Shaping a nanobody against a phosphopantetheine-binding protein

The surface covered by this binder lies across short helices and neighbouring loops of a phosphopantetheine-binding protein from Nitrospirota, possibly a single domain of it. The surface mixes hydrophobic side chains with serines and charged, mostly acidic, residues. The binder is a nanobody with three binding loops, CDR1 to CDR3, numbered sequentially rather than by an antibody scheme.

Target: MTEEVDMTREEVKDNLVKIIGEVLPGEDVSDIADDNVPFVNRVEMDSMDFLDIVLSLTKEYKIDIPDSDFSHLRTMKDTLDYLMPKIS

Starting nanobody: QVQLQESGGGLVQAGGSLRLSCAASGHTFLLYEVGWFRQAPGKEREFVGAINLLSDSISYADSVKDRFTISRDNAKNTVYLEMNNLKPEDTAVYYCAATRAGTRIATGPEEYDYWGQGTQVTVSS

A model of the two together, with the target as the first chain:
Amino acid sequence: MTEEVDMTREEVKDNLVKIIGEVLPGEDVSDIADDNVPFVNRVEMDSMDFLDIVLSLTKEYKIDIPDSDFSHLRTMKDTLDYLMPKIS
Amino acid sequence: QVQLQESGGGLVQAGGSLRLSCAASGHTFLLYEVGWFRQAPGKEREFVGAINLLSDSISYADSVKDRFTISRDNAKNTVYLEMNNLKPEDTAVYYCAATRAGTRIATGPEEYDYWGQGTQVTVSS
Repeated sequence: MTEEVDMTREEVKDNLVKIIGEVLPGEDVSDIADDNVPFVNRVEMDSMDFLDIVLSLTKEYKIDIPDSDFSHLRTMKDTLDYLMPKIS
Repeated sequence: QVQLQESGGGLVQAGGSLRLSCAASGHTFLLYEVGWFRQAPGKEREFVGAINLLSDSISYADSVKDRFTISRDNAKNTVYLEMNNLKPEDTAVYYCAATRAGTRIATGPEEYDYWGQGTQVTVSS
């Protein structure tokens, strides 16, 4: 059986905080990691900011995130649940 | 680009209820704010309420906030305006409108890029 090296959930979480902070440089992202709170409840984010975050994720992990999946990307928990199966 | 279609208007007696629907076609509804406006004869379009579909924030005009409720159905790309305890002064053509979601609820009609054709609501006394 071949051992597969996957990024840990915590590593992906830390990277997501970094990406959100880069897209929103004027916002305090210290509390964005709360698993069950929508990102928009912690930081001001418009639709362009959301799309920039999605674009960064698709480029970094070399995955496709169709528009129909955007509703899964609202909280840290939901976003990690979405990403972890797709990251190889 | 989004296309909007209102439905659910009609004639109702004072004290009655109606639910309007605003169905969207095109791209993902999540990235938009949907506002409801109304226009009575001889008056300008007036803000009724709006939902930011990215943040789930909802705001209502003071004249309606205890009687009207905005909700959404993501599977159908539809926003609803549930109007209860209707009064003759609610008689108007109701429009839904959409614009890219910002960080606050837009209340001016000039801030909205896409408009439906309107649905007539008539409240008889």

All structures and outcomes here come from computational models of the interface, not from measurement. Every substitution is in the nanobody and is compared with the working design, the best so far. Initially this is the starting nanobody, which cannot be placed reliably on the target.

Ala101→Tyr, in CDR3, is predicted to be deleterious. A methyl group becomes a large aromatic ring, but neither model is certain enough for contacts to explain the result.

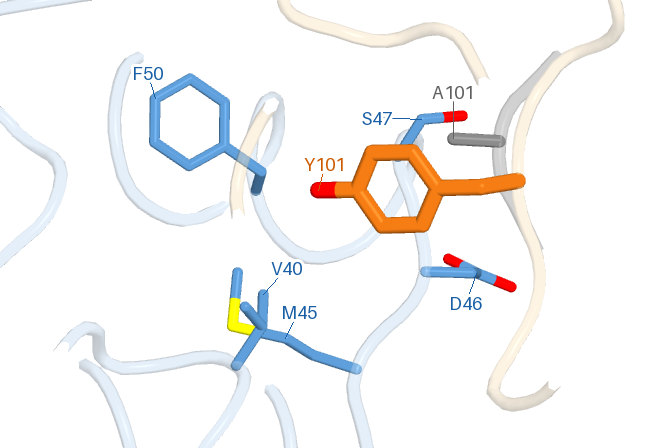
Ala101→Tyr with target Val40, Met45, Asp46, Ser47 and Phe50; close-ups show the old side chain in gray, the new in orange and target residues in blue. Dashes in these pictures mark polar contacts in a single prediction; the text goes by what most predictions agree on, which may be fewer bonds.

With Ala101→His, predicted affinity falls. This smaller, more polar ring also leaves the placement unresolved, so alanine stays.

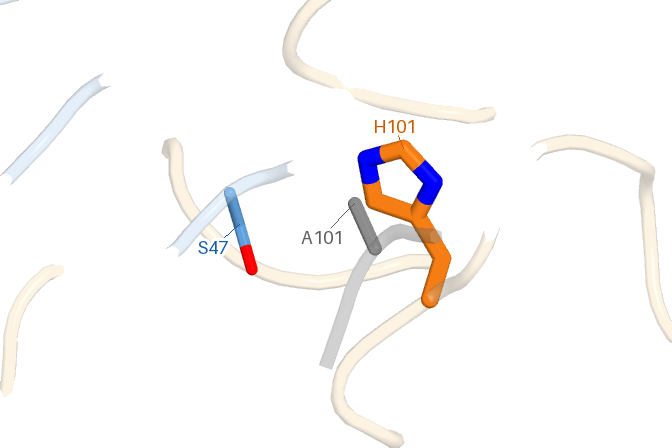
Ala101→His with target Ser47.

Thr28→Val, in CDR1, is predicted to be neutral. Replacing a hydroxyl with a methyl preserves the shape, and the valine rests against target Asp67 and Phe70. Those contacts bring no clear advantage, and threonine is retained.

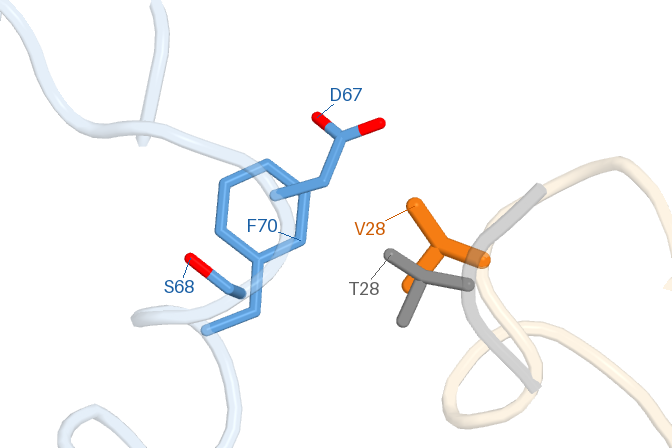
Thr28→Val with target Asp67, Ser68 and Phe70.

Leu54→Pro + Gly102→Ala, in CDR2 and CDR3 respectively, is predicted to be harmful. Both substitutions restrict backbone freedom, but without a dependable model we cannot say whether that matters.

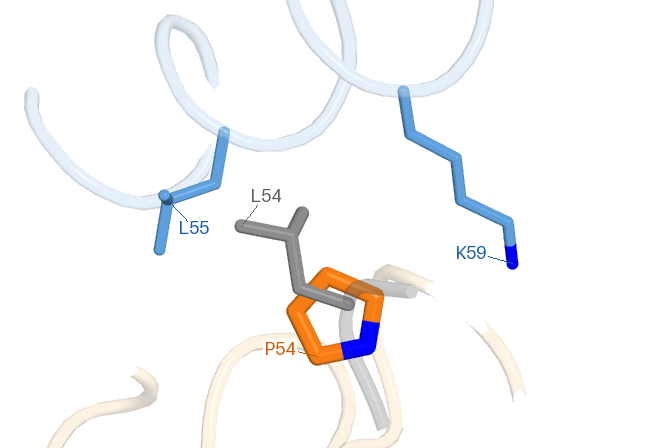
Leu54→Pro with target Leu55 and Lys59, the old binder laid onto the new pose.

For Asp56→Gly, in CDR2, predicted affinity falls. The loop loses a negative charge and gains flexibility; no trustworthy contacts account for the outcome.

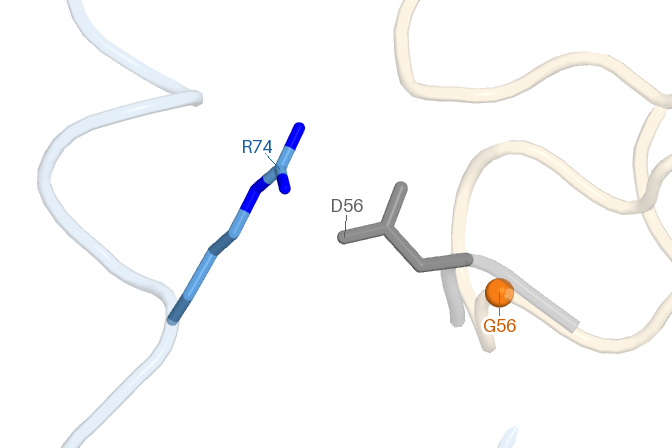
Asp56→Gly with target Arg74.

Thr28→Lys is predicted to be deleterious. The target's acidic residues might seem to invite a positive charge, yet the placement stays uncertain and no salt bridge can be claimed.

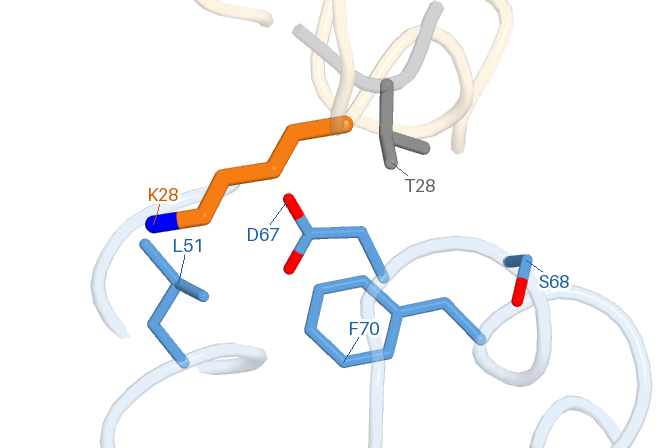
Thr28→Lys with target Leu51, Asp67, Ser68 and Phe70.

Thr28→Phe + Ser55→Leu lowers predicted affinity. The pair adds hydrophobic bulk to CDR1 and CDR2 without settling how the nanobody sits, and neither substitution can be blamed individually.

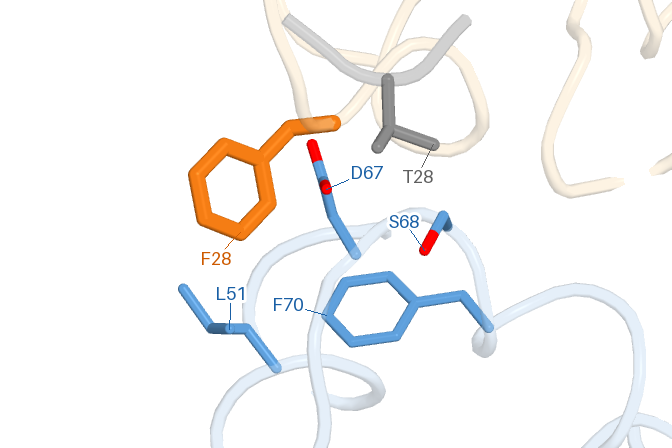
Thr28→Phe with target Leu51, Asp67, Ser68 and Phe70.

Ser55→Arg + Arg100→Leu is predicted to be beneficial. A well-defined complex now appears. In CDR2, Arg55 lies against target Val40 and hydrogen-bonds to the backbone of Val40, Val43 and Met45. In CDR3, Leu100 meets target Ser47. Arginine's guanidinium group is well suited to donating hydrogen bonds to a loop's exposed carbonyls, while leucine may be easier to bury than the charge it replaces. We cannot divide the credit, and both enter the working design.

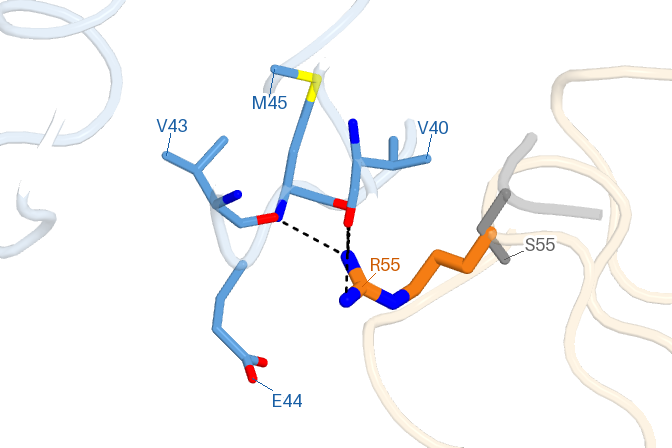
Ser55→Arg with target Val40, Val43, Glu44 and Met45.

With Tyr32→Glu + Thr103→Leu, predicted affinity falls steeply. Beforehand, Tyr32 of CDR1 only grazes target Ser47, and Thr103 of CDR3 sits against target Glu44 and Asp46. Afterwards the nanobody has no reliable placement. A new negative charge near an acidic patch could be responsible, as could a larger, greasier side chain beside those carboxylates.

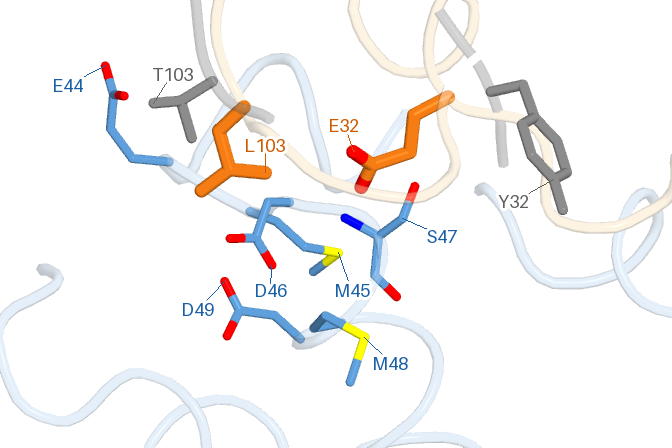
Thr103→Leu + Tyr32→Glu with target Glu44, Met45, Asp46, Ser47, Met48 and Asp49, the variant laid onto the earlier design's pose.

Ala101→Tyr, now made in the current working design, is predicted to be strongly deleterious. The backbone of Ala101 hydrogen-bonds to both the backbone and the side chain of target Ser47, whereas the tyrosine design loses its defined position. Backbone bonds demand a close approach, which probably leaves little room for a ring. That reading also fits the earlier tyrosine and histidine designs.

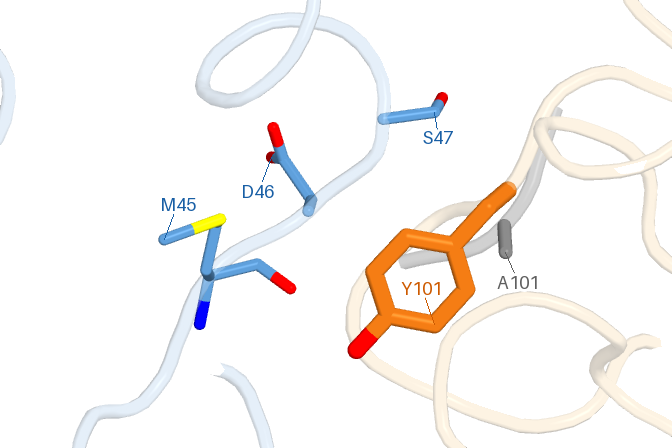
Ala101→Tyr with target Met45, Asp46 and Ser47.

Leu54→Asp is predicted to be very harmful. Leu54 nestles against target Val40, Asp46 and Ser47, and with aspartate the complex becomes uncertain. The likely costs are lost hydrophobic contact and a carboxylate brought close to that of Asp46.

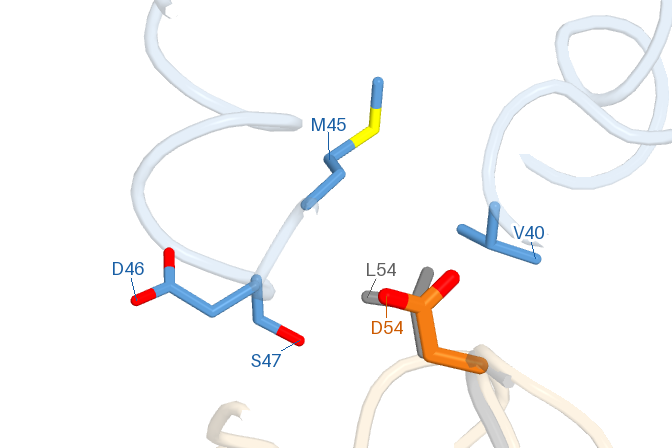
Leu54→Asp with target Val40, Met45, Asp46 and Ser47, the variant laid onto the earlier design's pose.

For Leu54→Ile, predicted affinity drops sharply. The leucine's contacts give way to an unresolved interface, although the two residues are isomers. Isoleucine branches immediately beside the backbone, so shape may matter here as well as hydrophobicity.

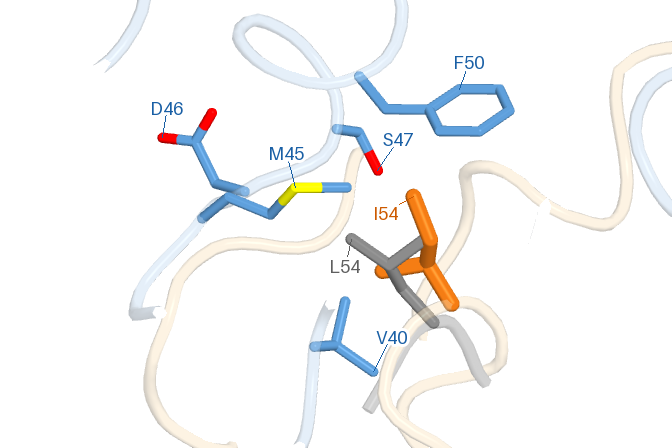
Leu54→Ile with target Val40, Met45, Asp46, Ser47 and Phe50.

Thr103→Pro is predicted to be highly deleterious. Threonine's contact with target Glu44 and Asp46 can no longer be traced, nor can the rest of the interface. Proline removes a hydroxyl and the backbone NH, and may distort CDR3 near the bonds made by Ala101.

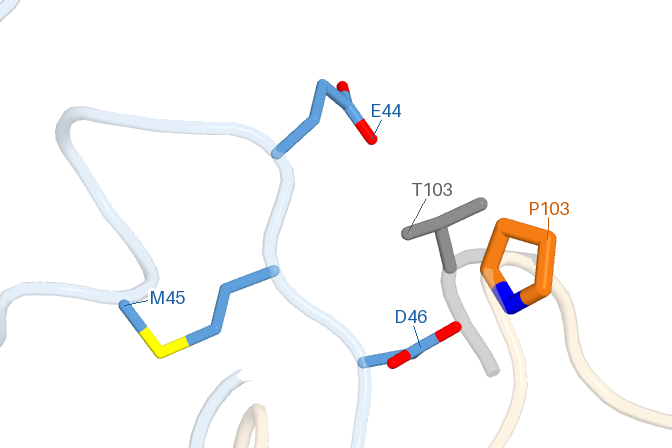
Thr103→Pro with target Glu44, Met45 and Asp46.

With Leu54→Phe, predicted affinity rises. Phenylalanine keeps leucine's contacts with target Val40, Asp46 and Ser47 and extends to Met45, Phe50 and Arg74, while its backbone hydrogen-bonds to Arg74. Like leucine, it is nonpolar and branches farther out than isoleucine, and its broad ring appears to fill the site more completely. Phe54 joins the working design.

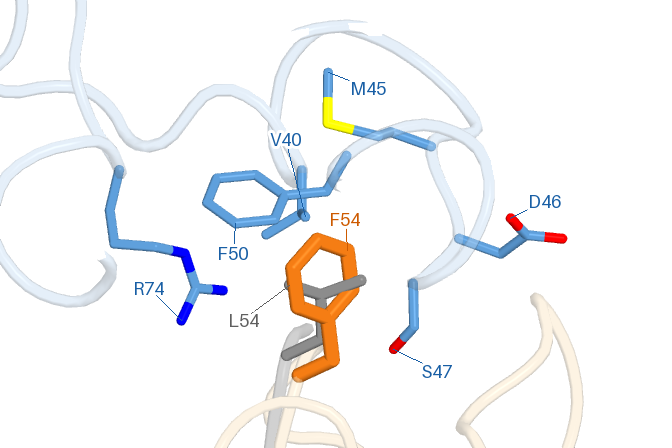
Leu54→Phe with target Val40, Met45, Asp46, Ser47, Phe50 and Arg74.

Phe54→Gln brings a large fall in predicted affinity. The ring's broad contact is replaced by no dependable arrangement. Glutamine is uncharged, but its flexible, polar side chain is probably a poor partner for target Val40, Met45 and Phe50.

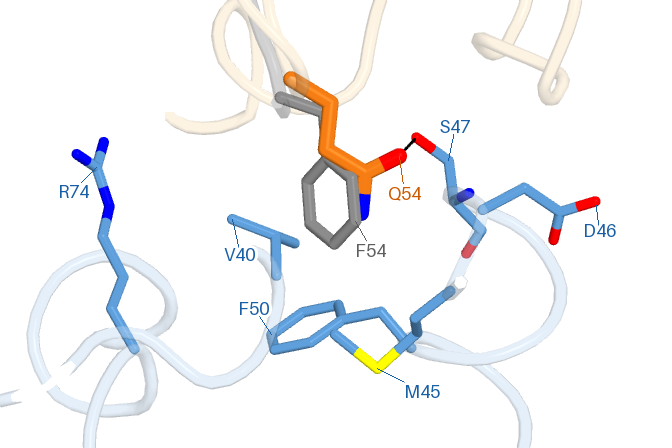
Phe54→Gln with target Val40, Met45, Asp46, Ser47, Phe50 and Arg74.

Phe54→Arg is predicted to be severely harmful. Again the ring's contacts go and the placement becomes doubtful. Arginine might in principle pair with target Asp46, but it would also approach target Arg74 and a hydrophobic patch. Since both charges and a neutral amide fare badly, the site seems to need a nonpolar occupant.

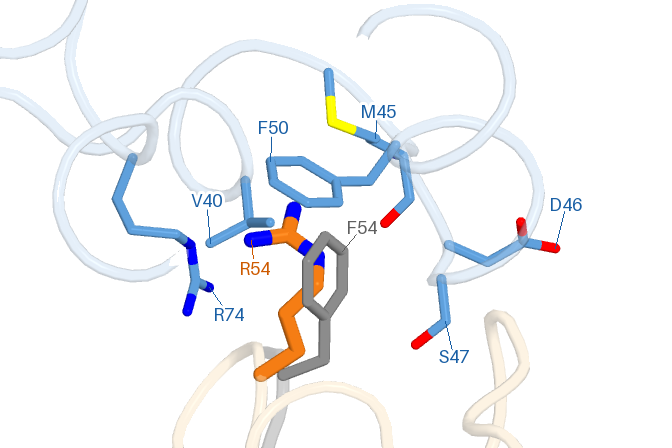
Phe54→Arg with target Val40, Met45, Asp46, Ser47, Phe50 and Arg74, the variant laid onto the earlier design's pose.

Leu30→Phe, in CDR1, is predicted to be helpful. Leucine touches only target Ser71, whereas phenylalanine also reaches Phe50, Phe70 and Arg74, plausibly completing an aromatic cluster. The interface adjusts around it, and binder His27 gains a hydrogen bond to target Asp67. Meanwhile binder Leu31 leaves target Phe70, Phe54 parts from Arg74, and Arg55 gives up its bond to the Val43 backbone. The gains appear to outweigh these losses, and Phe30 is kept.

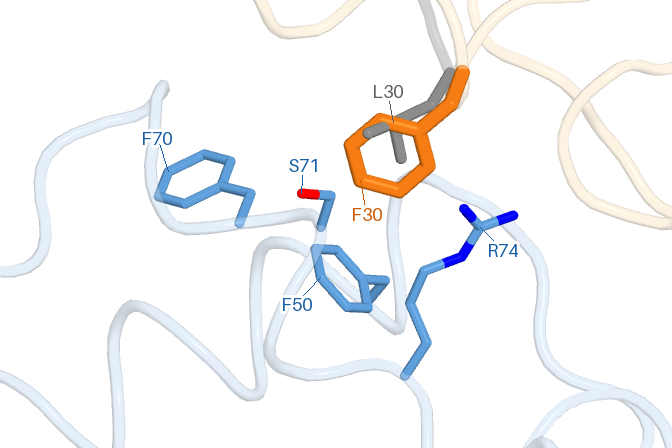
Leu30→Phe with target Phe50, Phe70, Ser71 and Arg74.

The best design overall therefore carries Leu30→Phe + Leu54→Phe + Ser55→Arg + Arg100→Leu. Its interface is confidently modelled, and its predicted affinity is far above that of the starting nanobody.

Final nanobody: QVQLQESGGGLVQAGGSLRLSCAASGHTFFLYEVGWFRQAPGKEREFVGAINLFRDSISYADSVKDRFTISRDNAKNTVYLEMNNLKPEDTAVYYCAATLAGTRIATGPEEYDYWGQGTQVTVSS

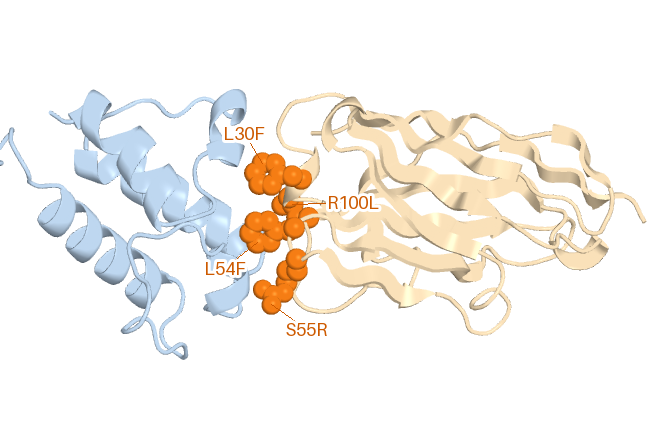
The whole final complex, with the target in pale blue, the binder in pale orange and side chains that differ from the start as orange spheres.

For this target, the predictions favor aromatic rings at binder positions 30 and 54, both meeting target Phe50. Phe30 extends toward target Phe70, Ser71 and Arg74, and Phe54 covers Val40 and the stretch from Met45 to Ser47. They also favor Arg55, bonded to the target's Met45 backbone, together with Leu100 against Ser47 and Leu51, although these were tested only as a pair.

Target Ser47 is a hub, hydrogen-bonded by the backbones of binder Leu31 and Ala101, and Leu31 also lies against target Phe50 and Leu51. Position 101 is best left small. At the edges, binder His27 bonds to target Asp67, a compact threonine or valine suits position 28 beside Asp67 and Phe70, and Thr103 rests against target Glu44.

The predictions argue against rings at position 101, proline at 103, lysine at 28, glycine at 56, and polar or charged side chains at 54, where even isoleucine fares poorly. They favor nonpolar side chains of the right shape combined with close hydrogen bonds to the target's backbone.